# A helical minibinder for a ribosomal subunit interface protein

The target was a ribosomal subunit interface protein, or possibly one domain of it.

Target sequence: MKVQINTDKNIEGSARLESYFAAETEKSLDRFQDKITRVEIHFGDENGEKFSLHDKKCVIEVRPVKLQPITVTEHAESLEKAFSGALAKAKKSLTTTFEKIKEH

Starting design: MSPEEEFEEIAREIKELAERAKKGKGLKKLLKKLKKVHKKAEEAFDRAIKAAPGERPEKYVDMYERILKLFKRTKKAIKRAQ

Modelled complex:
């Protein structure tokens, strides 16, 4: 599984933040590692100079082997909360998807 | 010193450099000091992540991101004053 982190110009990025988020993604999705080819994570603000309670956005796109990509989005008040929420959504979607495959 | 206290001290150091930059003197030296404080912040983040006992250190990630924004804003202010 390959993890890629992208930030837009409205989100302050760094190698250390990117390494942290990549490591957390690999750890959280480890049990799916052999079933996923790629995970892309995009951090952004909606071109936002304007006030919003949930102005941080995290989009996670997961590419499972031989299945359609799964895309989840979370908006939150902070970068880490947006990431955590999106990651939880991705994990839940993967769990549901592969549990259904096992039942059949 | 807790990682939270360390980040707050680093934020204060950056803010002091920003205030000195408004005076328009020694700007090259201020950029050098800002770069050293940035390395300090990187090391503090590395320590904070390592100290987390198997849990996600969510608040330190948010604090560090805020420090990076403060660093970027201060660097821009110094360069504009040059």
């Amino acid at each position: 599984m390959k993890v890629q982190i992208n930030t837009d110009k409205n989100i302050e990025g760094s190698a250390r933040l990117e390494s942290y988020f990549a490591a957390e993604t690999e750890k959280s999705l480890d049990r799916f590692q052999d079933k996923i080819t790629r995970v892309e994570i995009h951090f952004g603000d909606e071109n936002g100079e304007k006030f919003s309670l949930h102005d941080k956005k995290c989009v996670i796109e997961v590419r499972p082997v031989k299945l359609q990509p799964i895309t989840v989005t979370e908006h939150a008040e902070s970068l880490e909360k947006a990431f955590s929420g999106a990651l939880a959504k991705a994990k839940k979607s993967l769990t549901t998807t592969f549990e259904k495959i096992k039942e059949h | 010193m807790s990682p939270e206290e360390e980040f707050e001290e680093i934020a204060r150091e950056i803010k002091e450099l920003a205030e000195r930059a408004k005076k328009g003197k020694g700007l090259k030296k201020l950029l050098k000091k800002l770069k050293k404080v940035h390395k300090k912040a990187e090391e503090a983040f590395d320590r904070a992540i390592k100290a987390a006992p198997g849990e996600r250190p969510e608040k330190y990630v948010d604090m560090y991101e805020r420090i990076l924004k403060l660093f970027k804003r201060t660097k821009k202010a110094i360069k504009r004053a040059q």

The 82-residue binder rested its second and third helices against the target helix bearing R16, L17, Y20 and F21. From helix 2, F45 and I49 leaned on target Y20, while E42 and D46 formed salt bridges with target R16. Helix 3 ran from target E80 and S78, past L17, to the loop holding E12. All structures and binding changes described here are computed predictions, not experimental observations. Each step made changes to binder residues in the working design, the best found up to then, and was compared with it.

1. The first step was H38F+F45W, in helix 2. H38 had no lasting contact, and F45 lay against target R16 and Y20. The pair was predicted to boost binding and became the working design. F38 settled on target G13, while W45 added target L17 to its partners. Glycine leaves room for a ring to approach the backbone, and the broad indole probably covered more nonpolar surface, so either change may have contributed.

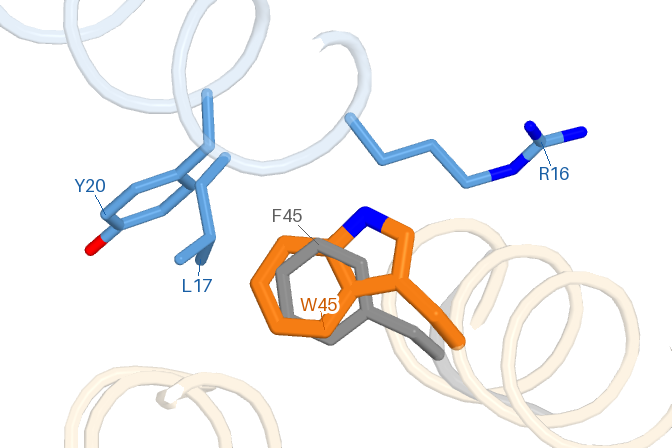
F45W beside target R16, L17 and Y20, with the old side chain gray, the new one orange and the target's residues blue. The close-ups each come from a single predicted structure, whose polar contacts are dashed; the text counts only contacts that most of the models share.

2. W45F+E58P+F71Y replaced the indole spanning target R16, L17 and Y20, along with helix 3 residues touching target E80 and E12, respectively. The predicted effect was negative, and the working design stood. F45 reached only R16, P58 stayed on E80, and Y71 found no steady partner. Reduced coverage by the smaller ring at 45 was a plausible cause.

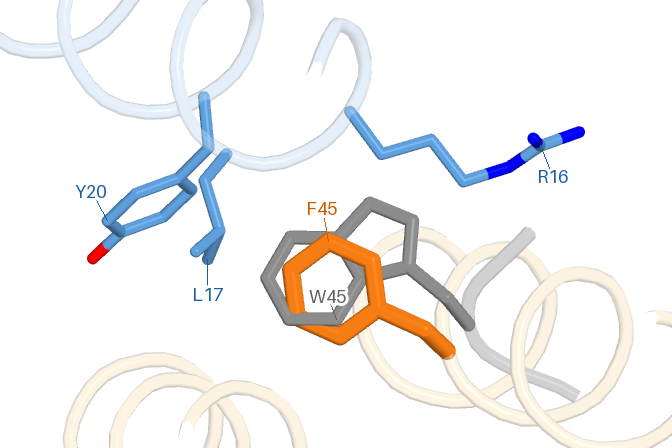
W45F with target R16, L17 and Y20.

3. In W45Y+E58K+V61H, the same indole and glutamate were exchanged together with V61, which sat among target Y20, F21 and E80. By the model, this variant was far less likely to bind, and it was dropped. It had no reliable placement on the target. Polar groups at 45 and 61 may have been costly to bury against a largely hydrophobic patch.

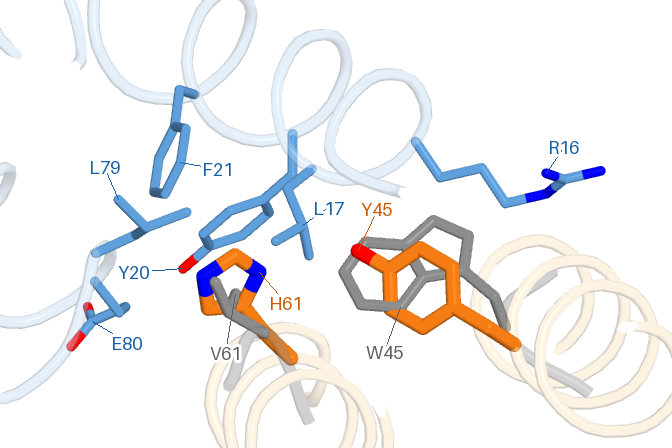
V61H and W45Y amid target R16, L17, Y20, F21, L79 and E80.

4. E58L+Y64A altered two helix 3 residues, E58 against target E80 and Y64 against target R16 and L17. These changes were predicted to diminish binding sharply and were not kept. No dependable complex emerged. Cutting tyrosine back to a methyl group could have left a gap over L17, although the leucine's part was not separable.

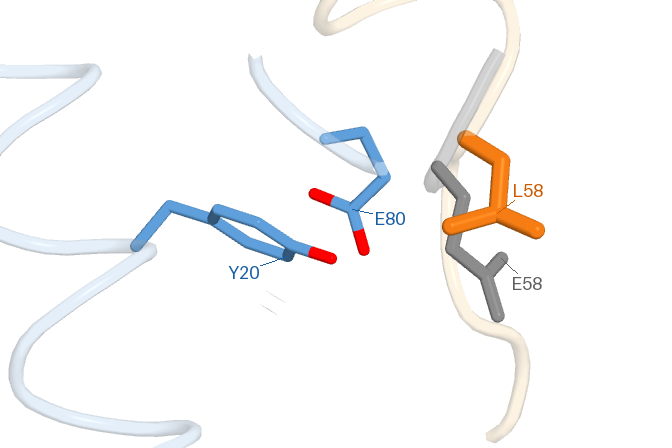
E58L near target Y20 and E80.

5. Next came V61Y+F71N, at the valine touching target Y20, F21 and E80 and the ring resting on target E12. The combination was predicted to be very harmful and was discarded. The binder's position became uncertain. Tyrosine may have been too large for the valine's space, while asparagine offered less surface to the loop.

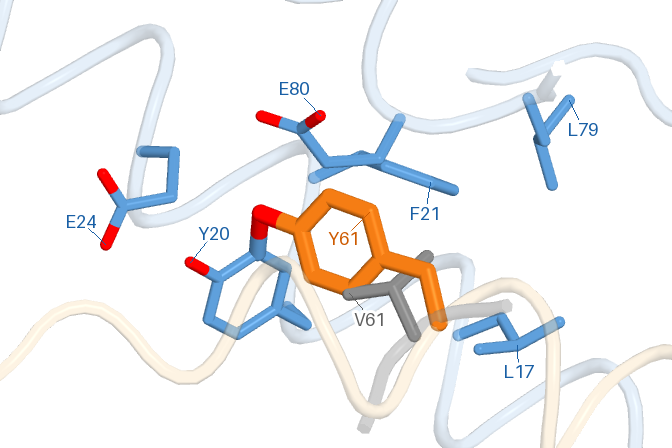
V61Y among target L17, Y20, F21, E24, L79 and E80.

6. E43K+K72N changed a helix 2 glutamate with no steady target contact and a helix 3 lysine that only grazed target I11. The predicted effect was positive, and both were carried forward. N72 packed against I11 and hydrogen-bonded to the backbone of target E12; binder L68 shifted from target L17 toward I11. A short amide suits exposed loop backbone and was the likelier contributor, although K43, still out of contact, altered the net charge.

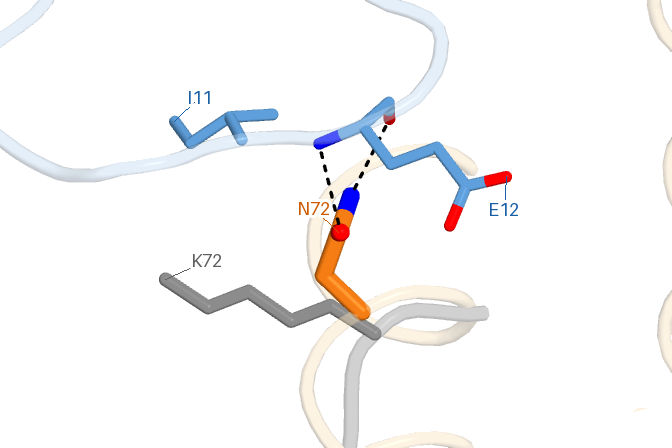
K72N beside target I11 and E12.

7. K69F+F71H removed a lysine that paired with target D45 but lay near the like charge of target K56, and the ring on target E12. The variant was less likely to bind, by the model, and was set aside. F69 engaged nothing consistently, and H71 only brushed E12. Any relief from repulsion apparently failed to repay the lost salt bridge and packing.

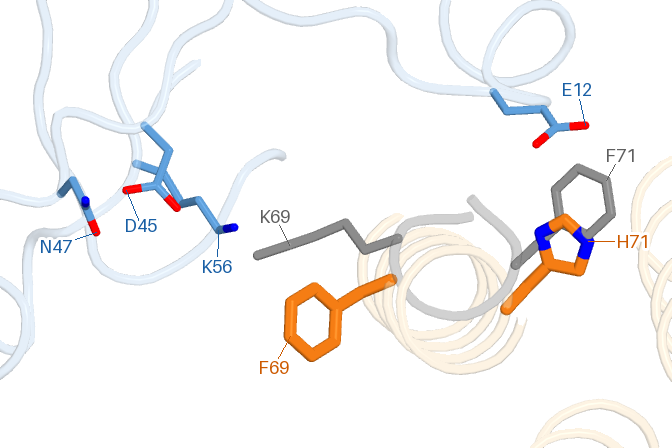
K69F and F71H with target E12, D45, N47 and K56.

8. F38L+D62S involved the ring on target G13 and the aspartate hydrogen-bonded to target S78 and the backbone of L79 and E80. It was predicted to diminish binding, so the working design remained. L38 touched target E12 and G13, but S62 scarcely reached E80, and the salt bridges from binder E42 and E65 disappeared. Serine was probably too short to replace a carboxylate, which suits the exposed backbone amides at the start of a helix.

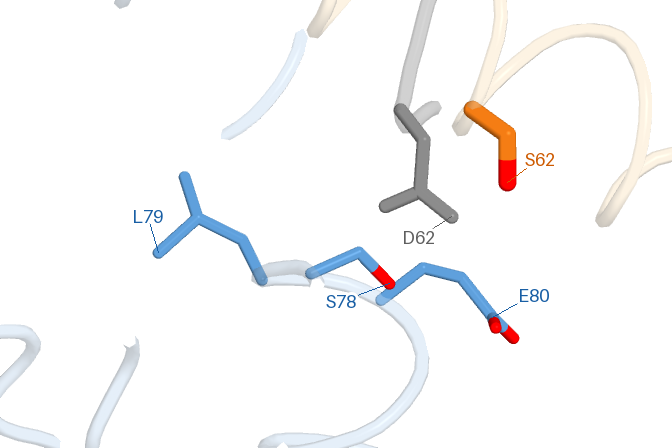
D62S facing target S78, L79 and E80.

9. Y64R+N72G exchanged the tyrosine over target R16 and L17 and the asparagine on target I11 and the E12 backbone. The predicted effect was strongly negative, and neither change was retained. The model could not settle on a binding mode. Arginine would have brought positive charge close to R16, while glycine offered no side chain for the loop and tends to weaken helices.

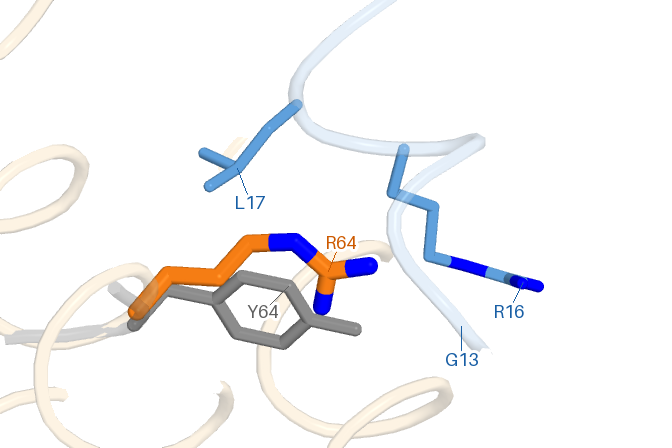
Y64R, laid onto the earlier design's pose, with target G13, R16 and L17.

10. V61L+D62S changed neighbors in helix 3, the valine on target Y20, F21 and E80 and the aspartate bonded to target S78 through E80. The pair was predicted to be harmful and was rejected. L61 no longer reached F21, and S62 had no lasting contact. Binder E65 took up the backbone bonds to L79 and E80 but left target K56. As in step 8, this rearrangement seemed a poor substitute for the aspartate.

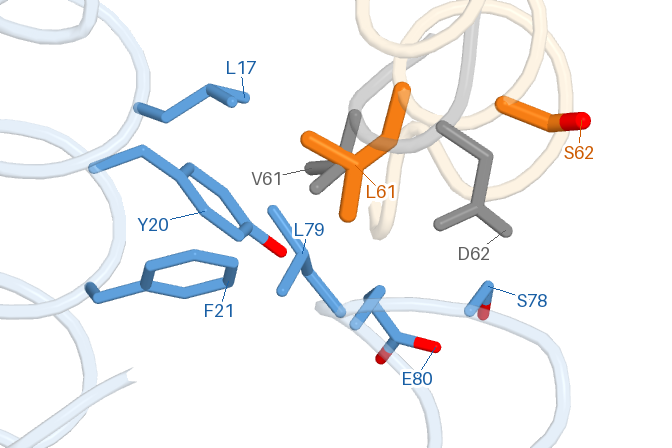
V61L and D62S with target L17, Y20, F21, S78, L79 and E80.

11. E65D+K69Q+F71Y lay along helix 3. E65 paired with target K56 and touched target L79, K69 sat between target D45 and K56, and F71 rested on target E12. Together they were predicted to be helpful, giving a new working design. D65 kept the glutamate's contacts, neutral Q69 gave up D45 and only skimmed K56, and Y71 added a hydrogen bond to E12. That bond and reduced repulsion could both have mattered. Y71 had made no such bond in step 2, so its role seemed to depend on its surroundings.

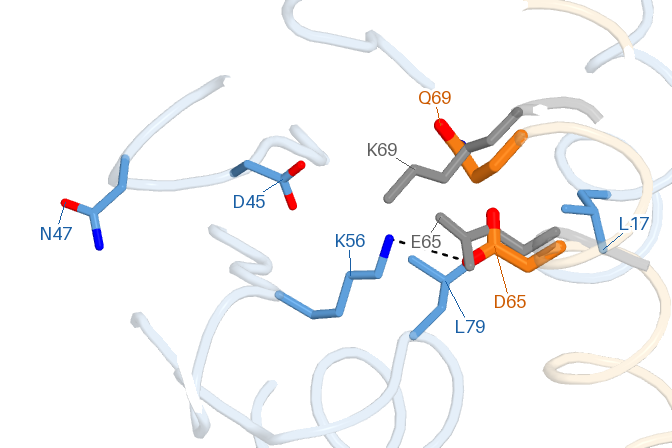
E65D and K69Q with target L17, D45, N47, K56 and L79.

12. E42R+W45D returned to helix 2, where E42 formed a salt bridge with target R16 and W45 covered target R16, L17 and Y20. The model made binding much less likely, and the variant was abandoned. No credible arrangement was found. The changes presumably set like charges together at R16 and put a small acid against nonpolar surface.

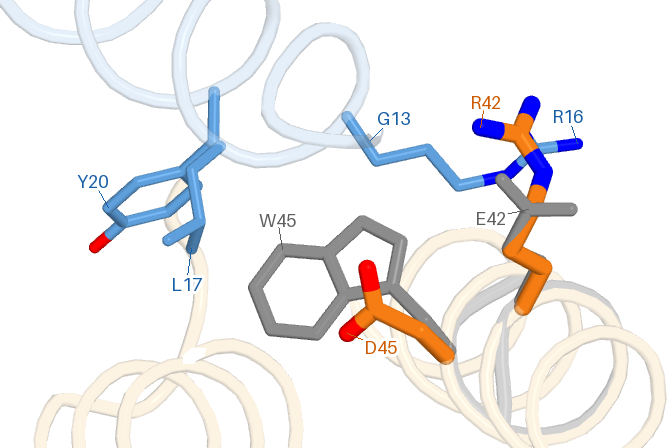
W45D and E42R, laid onto the earlier design's pose, with target G13, R16, L17 and Y20.

13. Y64W+N72L replaced the tyrosine on target R16 and L17 and the asparagine bonded to the target E12 backbone. Binding was predicted to diminish greatly, leaving the working design unchanged. W64 kept the tyrosine's partners, but L72 could not make the hydrogen bond and hardly met the loop. Binder F38, W45 and L68 also lost contact with target G13, L17 and I11, respectively, suggesting that the bulkier ring or the missing bond had disturbed the wider fit.

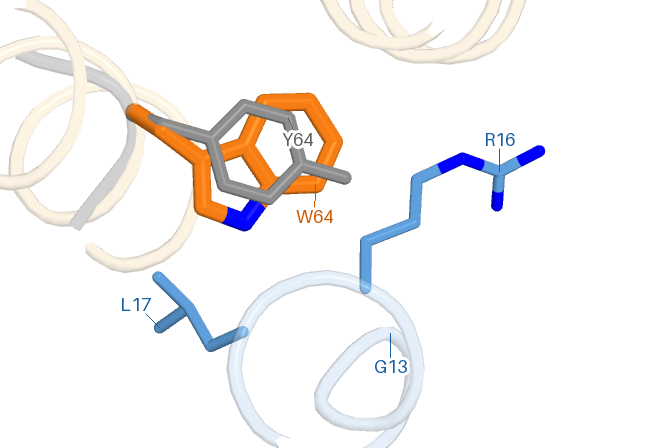
Y64W beside target G13, R16 and L17.

14. P57K+E58P+L68I moved a proline along the start of helix 3 and reshaped a leucine farther down. P57 had touched target Y20, E58 target E80, and L68 target I11, G13 and S14. The set was predicted to boost binding and was adopted. K57 and P58 kept their predecessors' partners, I68 turned to target L17, and binder N72 gained packing on target E12. Better coverage of L17 and removal of an acid beside E80 were plausible reasons, though P58 had also been part of the unfavorable step 2.

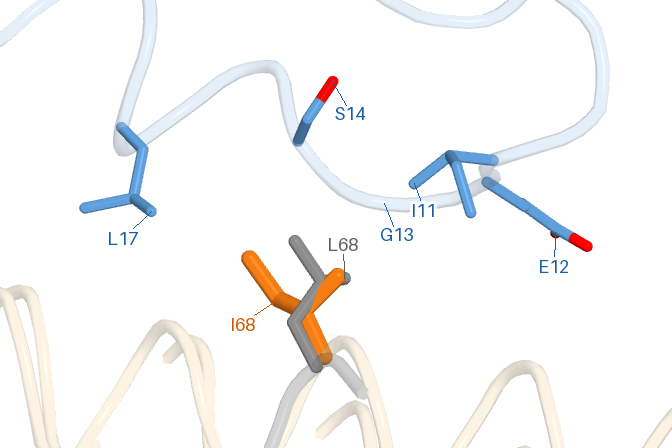
L68I with target I11, E12, G13, S14 and L17.

15. K57Y+P58F+D62A changed the lysine on target Y20, the proline on target E80, and the aspartate bonded to target S78 and the L79 and E80 backbone. A large negative effect was predicted, and the variant went no further. Both rings kept the existing contacts, whereas A62 made none that held. The missing hydrogen bonds were the clearest explanation, consistent with both serine variants.

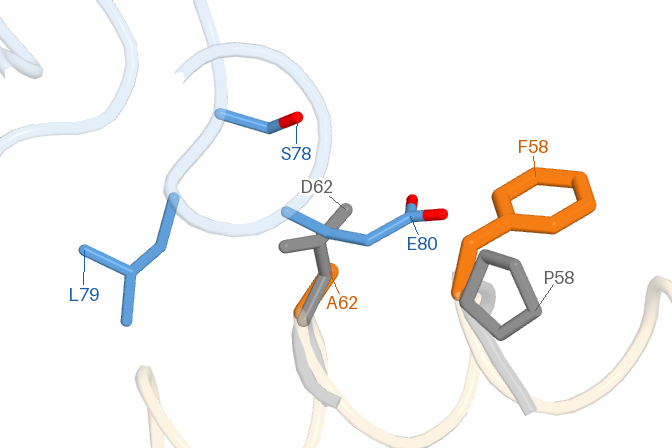
D62A and P58F near target S78, L79 and E80.

16. E42Y+Y71K swapped out the glutamate paired with target R16 and the tyrosine that packed on and hydrogen-bonded to target E12. The changes were predicted to be harmful and were passed over. Y42 lay on target G13 and R16 without a salt bridge. K71 formed one with E12, but neither it nor binder N72 packed there any longer. An exposed ion pair perhaps could not make up for these losses.

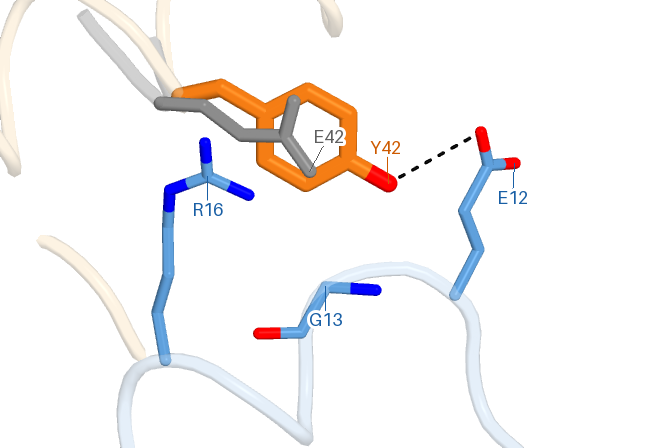
E42Y with target E12, G13 and R16.

17. K33E+R66E reversed two charges, in helices 2 and 3, neither in steady contact with the target. The pair was predicted to be harmless, with binding about the same, and the working design was retained. Both glutamates also stayed clear of the target, which probably explained the indifference.

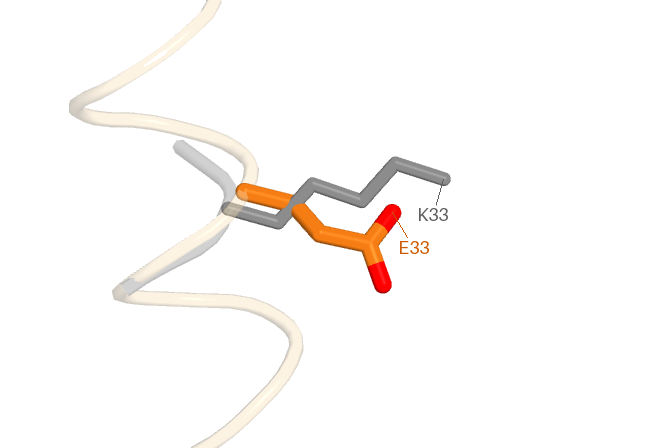
K33E, with no target residue close enough to be drawn.

18. V61T+Y64N altered the valine on target Y20, F21 and E80 and the tyrosine on target L17. By the model, the variant was less likely to bind, and it was not adopted. T61 traded Y20 for L17, while N64 made only slight contact with L17. The more polar pair probably covered this hydrophobic patch less well.

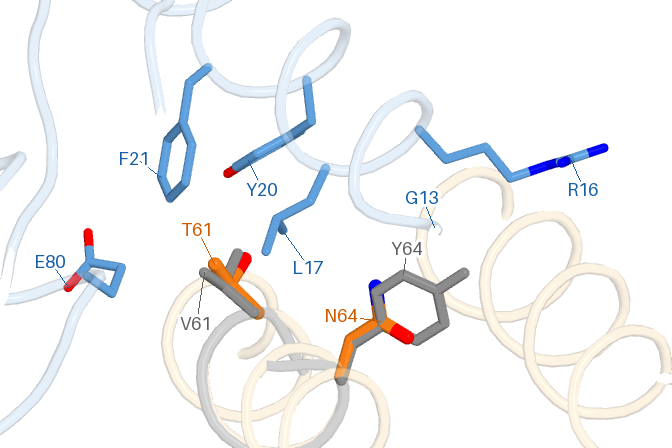
V61T and Y64N with target G13, R16, L17, Y20, F21 and E80.

The best design overall came from step 14 and carried H38F+E43K+F45W+P57K+E58P+E65D+L68I+K69Q+F71Y+K72N. Its interface was modelled with confidence, and it was far more likely to bind than the starting design, by the model.

Final design: MSPEEEFEEIAREIKELAERAKKGKGLKKLLKKLKKVFKKAEKAWDRAIKAAPGERKPKYVDMYDRIIQLYNRTKKAIKRAQ

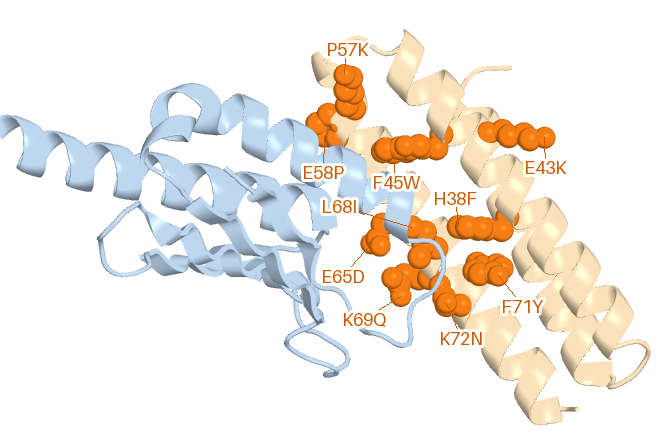
The final complex, with the target pale blue, the binder pale orange and the side chains that differ from the start as orange spheres.

Because the changes came in groups, preferences at single positions remain inferences. The predictions favored well-fitted hydrophobic cover for target L17, Y20 and F21: tryptophan at binder position 45, compact valine at 61, tyrosine at 64 and isoleucine at 68, with phenylalanine at 38 over target G13. Around this center they favored acids at binder 42 and 46 for target R16, aspartate at 62 for target S78 and the adjoining backbone, and an acid at 65 for target K56, with neutral glutamine nearby at 69. The target's E12 loop was best served by binder tyrosine at 71 and asparagine at 72, while lysine at 57 and proline at 58 fitted against target Y20 and E80.

The predictions argued against smaller or charged residues at binder 45 and 64, extra bulk or polarity at 61, extra bulk at 64, positive charge facing target R16, and loss of the hydrogen-bonding side chains at 62 and 72.